# Shaping a minibinder against a bacterial four-helix bundle

The target, a four-helix bundle protein from Bacteria candidate phyla: MKSFEDLDAWKVAMDLVEEIYAITRTFPKEEVFGLTSQVRRASTSIVANIAEGFCRHTYADKANRYVIARGESGEVKTYLLVALRLKIVPSDQLKRAFELVERTGKLLSGLIKSTRNL

The starting binder, 68 residues long: EPEPSPGEEAALRSYLDLPRKAAAAGGDSPEARAKFREAQRITLRRALKRDDLSPEVRAAFEEQLENL

Predicted complex (target, then binder):
């Protein structure tokens, strides 16, 4: 039996969530209700929307949920750029998160395309 | 790595203000999230009218706006 846990997009999105939570522990406390909370929320929303899409009945519904997940990955990338440009943390702490969000977005684009071909 | 221009910094901080305003208003209702997304669209459109955004920030704002 296949599970959403077998999807590469889900696996890499989970790695992204772990990385986001790790790096945001070092964010300044004044960001708790701003940048920290929103990047964490957007990252977990990626995972939730992938799982929901897998569980939807029609391929059109599946693809729509995966599009939402890709939008959330774009939001995470934007928050990481904000953190970088405003020097919220040293740039080297963000390198892995940028790599993971790029991979997540590419995997979601592939998942959307493959789903639409069914 | 160069500092952001004052205009880019203002755009980035305006973008950050949205989560703080949403948290102060308190709520995860579908209506509250829709208002937050619309505020994001308005803020991104305003920021993208600037001519002093770095290419990376401009591309990210454009990508997010396209996906909202």
């Amino acid at each position: 039996m296949k599970s959403f846990e077998d999807l590469d997009a889900w696996k890499v999105a989970m790695d992204l969530v772990e990385e986001i939570y790790a790096i945001t522990r070092t964010f300044p406390k004044e960001e708790v209700f701003g940048l920290t909370s929103q990047v964490r929320r957007a990252s977990t929303s990626i995972v939730a929307n992938i799982a929901e899409g897998f569980c939807r009945h029609t391929y059109a519904d599946k693809a729509n949920r995966y599009v939402i997940a890709r939008g959330e990955s774009g939001e995470v990338k934007t928050y990481l750029l904000v953190a970088l440009r405003l020097k919220i943390v040293p740039s080297d702490q963000l390198k892995r998160a940028f790599e993971l969000v790029e991979r997540t977005g590419k995997l979601l684009s592939g998942l959307i395309k493959s789903t639409r071909n069914l | 790595e160069p500092e952001p221009s004052p205009g880019e910094e203002a755009a980035l901080r305006s973008y950050l203000d949205l989560p703080r305003k949403a948290a102060a208003a308190g709520g995860d209702s579908p209506e509250a999230r829709a208002k937050f997304r619309e505020a994001q669209r308005i803020t991104l459109r305003r920021a993208l009218k600037r001519d002093d955004l770095s290419p990376e920030v401009r591309a990210a704002f454009e990508e997010q706006l396209e996906n909202l």

The site was largely helical. The target's Leu35, Tyr79, Val82 and Leu86 offered hydrophobic surface, among polar Gln38 and Thr78 and charged Glu31, Glu75, Lys77, Arg85 and Lys87. The binder met it with three helices and an N-terminal loop.

All structures and binding effects here are model predictions, and experiments might disagree. Each round mutated the best design so far and was compared with it.

## Round 1: L12I

With L12I, in the binder's first helix, predicted affinity fell. Isoleucine still lay against the target's Val82, Arg85 and Leu86, but it branches closer to the backbone than leucine and may have fitted differently. Although some contacts appeared nearby, binder Arg13 left target Leu86, and binder Tyr15 left target Val82.

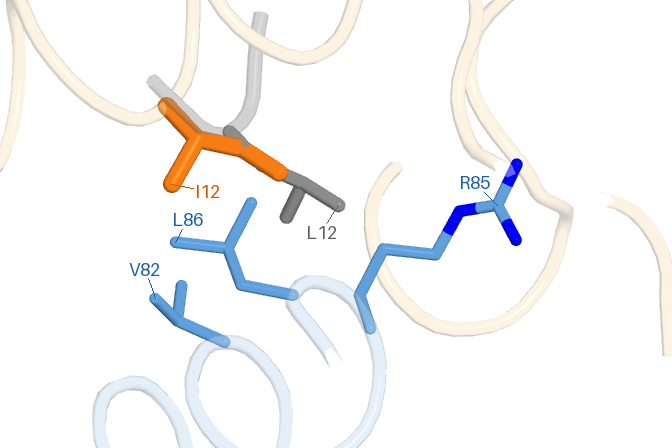
L12I, with the old side chain gray, the new one orange and target Val82, Arg85 and Leu86 blue. Each close-up shows one of several predicted models, with close polar atoms joined by dashes; the discussion ignores those that don't recur across predictions.

## Round 2: L12W

L12W ranked far worse. Leucine had nestled against the target's Val82, Arg85 and Leu86, whereas the tryptophan variant could not be placed with confidence. The large indole ring probably lacked room. Taken with isoleucine, this suggested that shape mattered here as well as hydrophobicity.

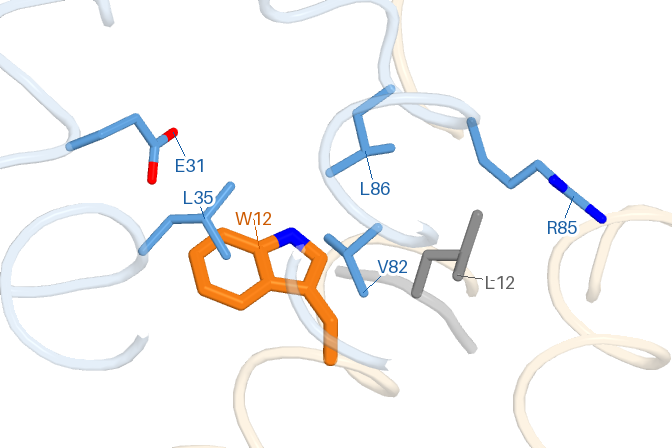
L12W beside target Glu31, Leu35, Val82, Arg85 and Leu86.

## Round 3: E3K and R37H

E3K and R37H together ranked worse. Glu3, in the binder's loop, had rested on target Lys87; lysine only grazed target Arg85, perhaps repelled by these positive charges. Position 37, in the second helix, had no stable contact either way. Binder Gln64 also lost its hydrogen bond to target Thr78. The two mutations' effects could not be separated.

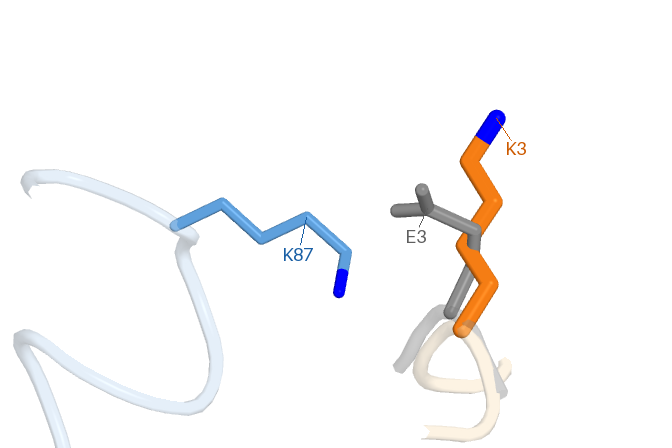
E3K beside target Lys87.

## Round 4: R37K

R37K left predicted affinity about level. Arginine had made no lasting contact, and lysine merely brushed target Glu72. Keeping the charge at a peripheral position seemed to matter little, and the starting design remained the best so far.

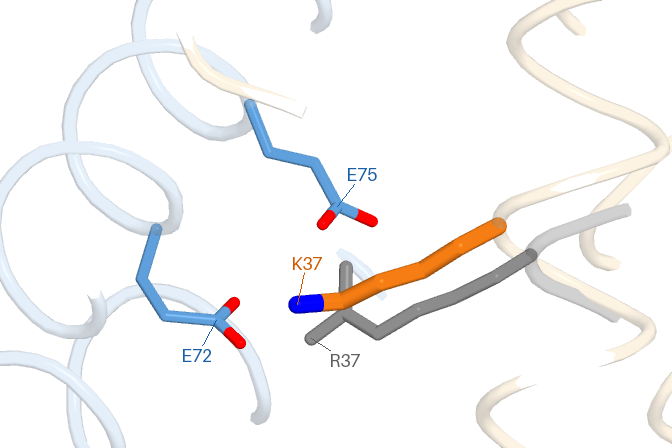
R37K near target Glu72 and Glu75.

## Round 5: E1D and Y15R

Predicted affinity dropped steeply with E1D and Y15R, and no reliable binding arrangement emerged. Binder Glu1 had only skimmed target Lys87, while Tyr15, in the first helix, had covered target Thr78, Tyr79 and Val82. Replacing that aromatic ring with a charged chain was the likelier cause, though it was not tested alone.

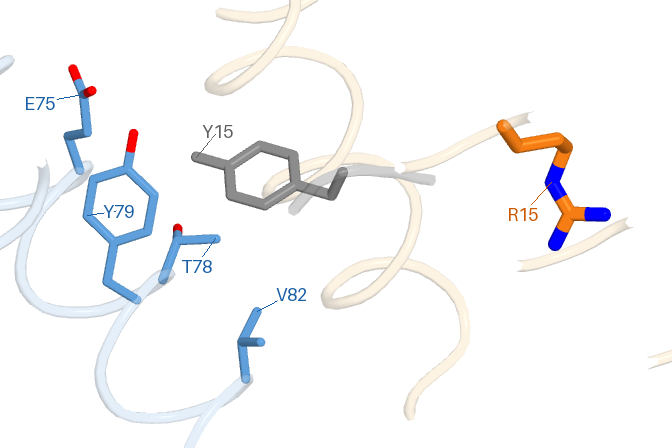
Y15R, laid onto the earlier design's pose, with target Glu75, Thr78, Tyr79 and Val82.

## Round 6: P2L and A60F

The pair P2L and A60F ranked far worse, leaving the binder's placement uncertain. Binder Pro2 had made a backbone hydrogen bond to target Arg85. Ala60, in the third helix, had lightly touched target Thr78 and Leu81. A phenyl ring may have crowded that space, or losing proline may have loosened the loop.

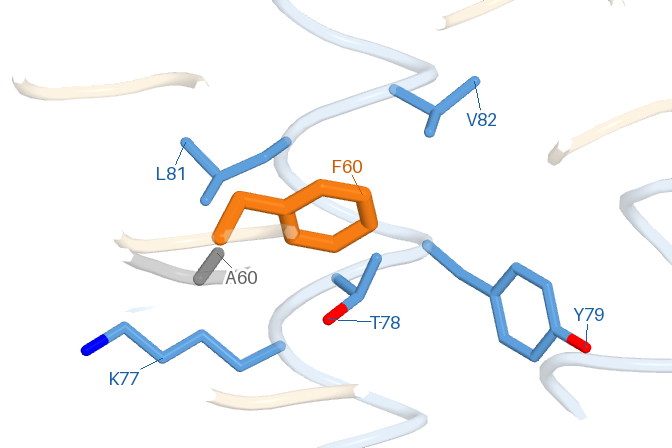
A60F, laid onto the earlier design's pose, with target Lys77, Thr78, Tyr79, Leu81 and Val82.

## Round 7: P2L and R33Q

Combining P2L with R33Q lowered predicted affinity. Glutamine removed a positive charge from the second helix near target Arg41, seemingly a relief, but formed no stable contact. Binder Leu2 lacked proline's backbone hydrogen bond to target Arg85, and binder Glu3 slipped off target Lys87. Since P2L still allowed a defined complex here, A60F became the stronger suspect for the previous collapse.

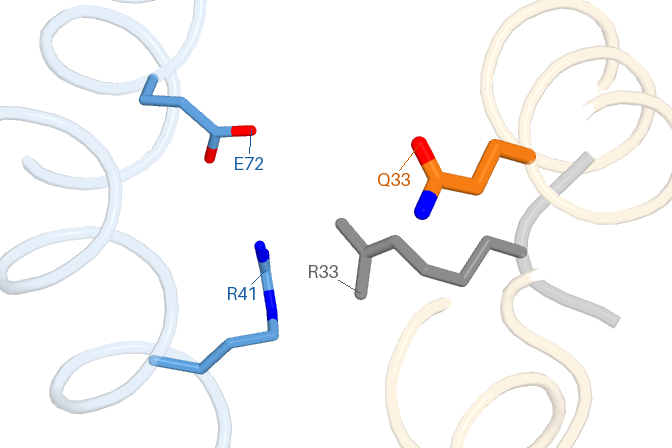
R33Q near target Arg41 and Glu72.

## Round 8: P19L

P19L raised predicted affinity and became the best design so far. Proline, in the first helix, had packed only against target Gln38; leucine also reached target Leu35 and Tyr79. It probably buried more hydrophobic surface, and restoring a backbone NH may have steadied the helix.

The surroundings adjusted too. Binder Ala23 settled against target Phe33, and binder Gln40 switched its hydrogen bond from target Glu75 to Tyr79.

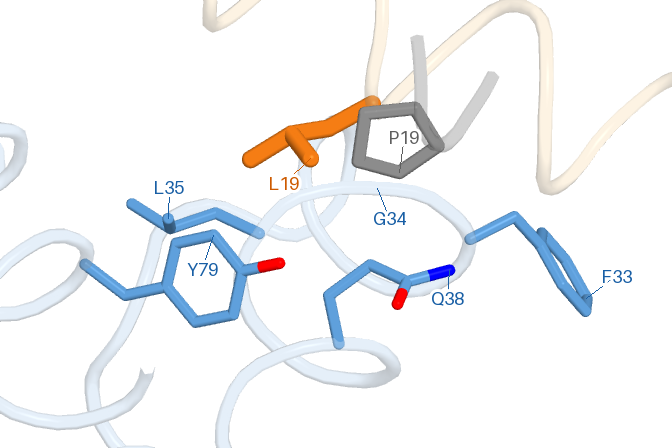
P19L among target Phe33, Gly34, Leu35, Gln38 and Tyr79.

## Round 9: E1K and A60G

Adding E1K and A60G to the Leu19 design gave a worse ranking. Binder Glu1 had brushed the target around Arg85 and Lys87, where lysine found no lasting partner. Binder Ala60 had by now formed a backbone hydrogen bond to target Thr78, which glycine lost. Charge repulsion or a more flexible third helix could each have contributed.

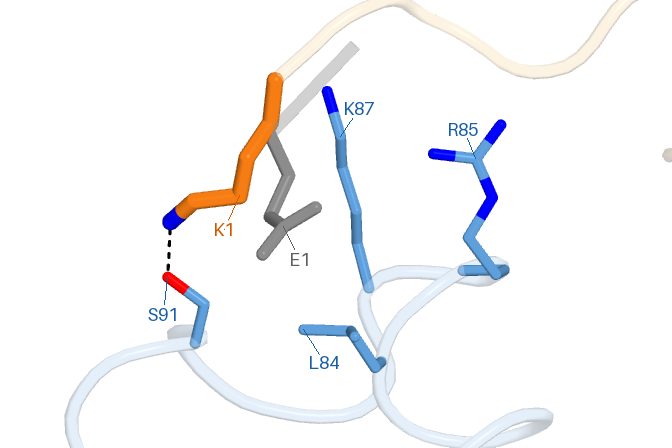
E1K near target Leu84, Arg85, Lys87 and Ser91.

## Round 10: L16F

L16F sent predicted affinity sharply down. Leucine, in the first helix, had packed against target Leu35, but with phenylalanine there was no dependable model of the complex. The rigid ring was probably too bulky for this part of the hydrophobic patch.

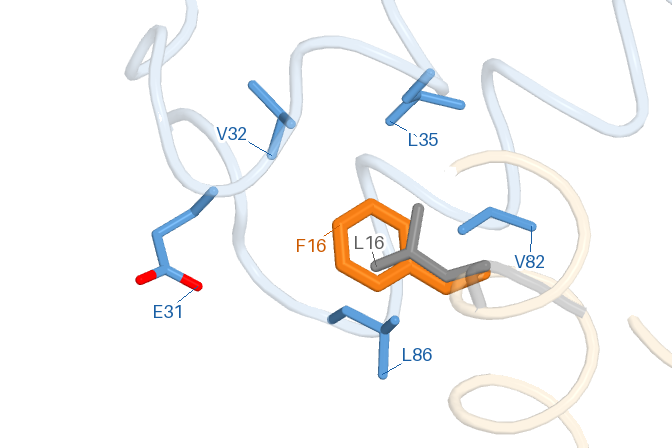
L16F among target Glu31, Val32, Leu35, Val82 and Leu86.

## Round 11: E3D

The ranking hardly moved with E3D, and the mutation was not kept. Binder Glu3 formed a salt bridge with target Lys87 in the best design so far, and aspartate preserved it. The loop apparently accommodated a shorter side chain bearing the same charge.

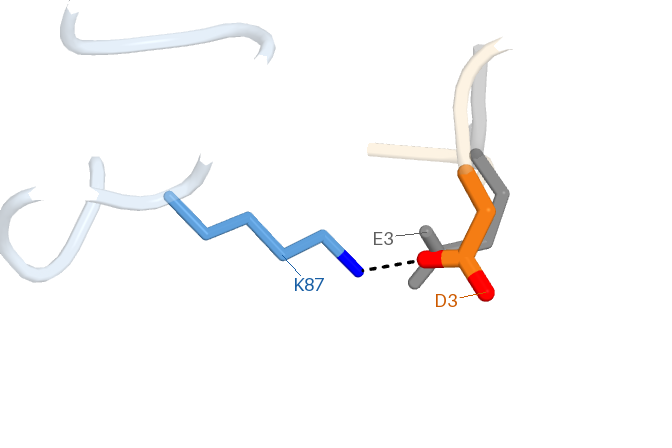
E3D beside target Lys87.

## Round 12: F36S

F36S ranked far worse. Phenylalanine, in the second helix, had leaned on target Gln38, while small, polar serine made no stable contact. Binder Leu19 also lost its packing on target Leu35, and binder Gln40 its hydrogen bond to target Tyr79. The ring therefore seemed to support its neighbours as well as touch the target.

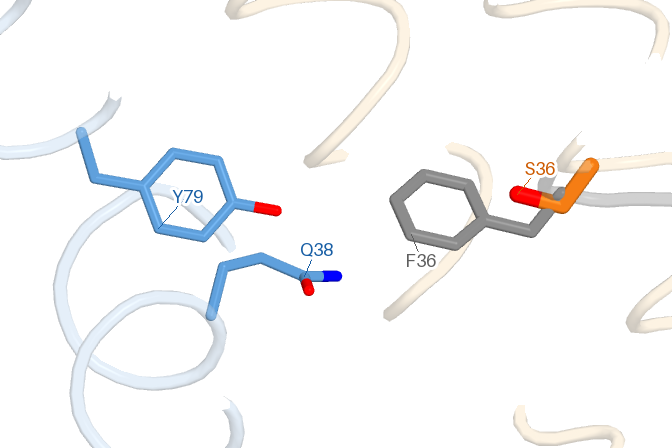
F36S near target Gln38 and Tyr79.

## Round 13: E56R

Predicted affinity rose with E56R, which joined P19L in the best design so far. Glutamate, in the third helix, had scarcely reached target Leu81; arginine lay against both Leu81 and Phe98. No new salt bridge appeared, so the gain plausibly came from the long side chain covering hydrophobic surface. Binder Pro4 also came to rest on target Arg85.

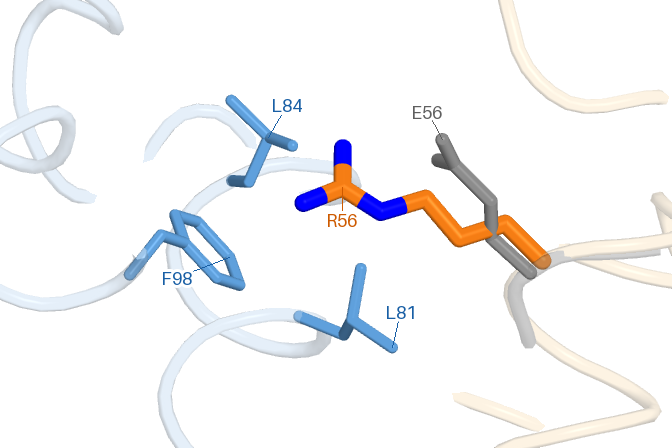
E56R beside target Leu81, Leu84 and Phe98.

## Round 14: A39G

A39G ranked about the same and was not carried forward. Neither residue at this second-helix position held a contact with the target. Elsewhere, binder Gln40 gained a hydrogen bond to target Glu75 while binder Ala60 lost its bond to target Thr78, changes that may have offset each other.

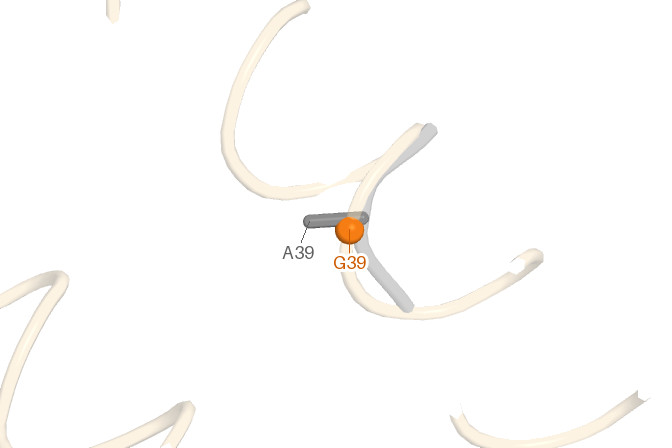
A39G, with no target residue close enough to be drawn.

## Round 15: F36Y and A60G

Together, F36Y and A60G reduced predicted affinity. Binder Tyr36 traded phenylalanine's packing on target Gln38 for hydrogen bonds to target Glu75 and Tyr79, while binder Gln40 lost its own bond to Tyr79. Binder Gly60 again gave up the backbone bond to target Thr78. New hydrogen bonds thus did not guarantee a gain, although A60G prevented a verdict on tyrosine alone.

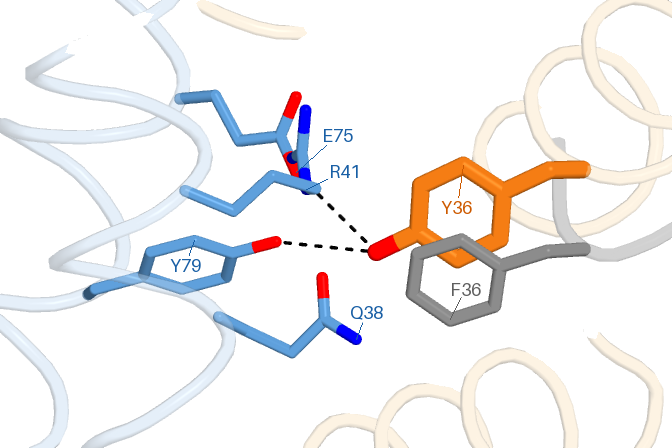
F36Y among target Gln38, Arg41, Glu75 and Tyr79.

## Round 16: E1A and L16V

The variant carrying E1A and L16V ranked better, and both mutations were carried forward. Binder position 1 went from no stable contact to a light touch on target Arg85. Binder Leu16, by then against target Glu31, Leu35 and Leu86, gave way to a valine against Val32.

Binder Val57 gained packing on target Leu81, but binder Arg20 lost its salt bridge with target Glu31. These contacts did not clearly explain the gain. A smaller residue at 16 may have eased the fit, consistent with the phenylalanine result, but neither mutation was isolated.

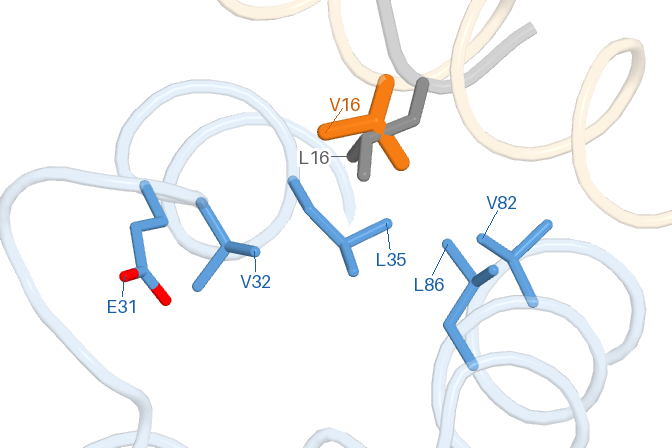
L16V among target Glu31, Val32, Leu35, Val82 and Leu86.

## Round 17: E8L

With E8L, predicted affinity fell steeply. Glutamate, early in the first helix, had formed a salt bridge with target Arg85. Leucine could not supply that pairing, and the complex was no longer confidently modelled, suggesting that the bridge helped anchor the binder.

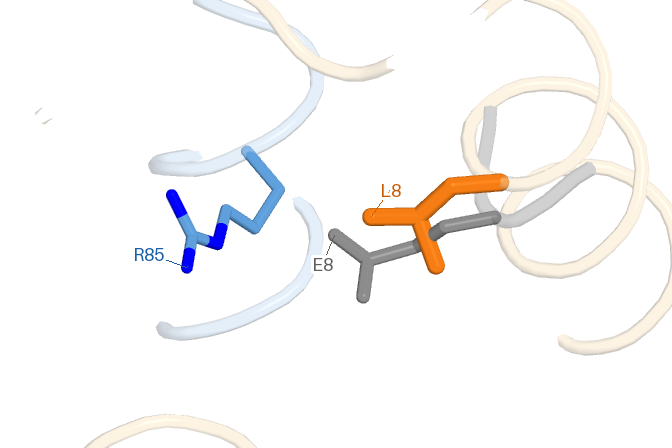
E8L beside target Arg85.

## The final design

The best design overall carried E1A, L16V, P19L and E56R. It ranked far better than the start and had a confidently predicted interface.

Its sequence: APEPSPGEEAALRSYVDLLRKAAAAGGDSPEARAKFREAQRITLRRALKRDDLSPRVRAAFEEQLENL

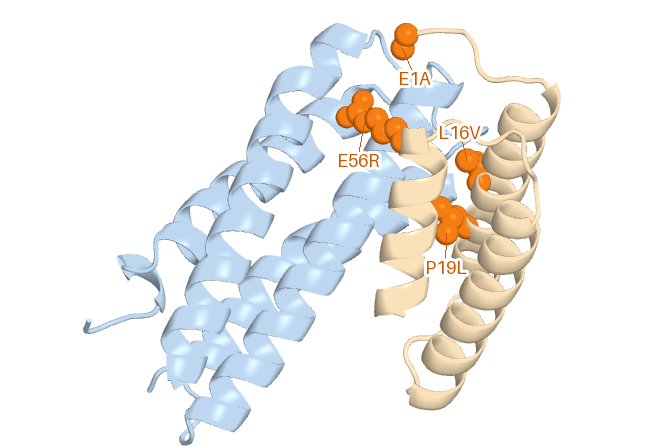
The final complex, with the target pale blue, the binder pale orange and side chains that differ from the start as orange spheres.

## What the target wants from a binder

The predictions favored a closely fitted hydrophobic face on the binder's first helix: Leu12 against target Val82, Arg85 and Leu86, aromatic Tyr15 against target Tyr79, and Leu19 reaching target Leu35, Gln38 and Tyr79. A modest aliphatic residue suited position 16. From the other helices, they favored Phe36 on target Gln38, long Arg56 over target Leu81, and small Ala60 beside target Thr78.

Around this core, the favored designs paired binder Glu8 with target Arg85 and an acidic residue at position 3 with target Lys87, and kept Pro2 for its backbone bond to Arg85.

The clearest things to avoid, by these predictions, were bulky rings at binder positions 12 and 16, isoleucine at 12, serine at 36 and loss of the acid at 8. Arginine at 15, leucine at 2, lysine at 1 or 3, and glycine or phenylalanine at 60 also looked unfavorable, though each was tested only alongside another mutation.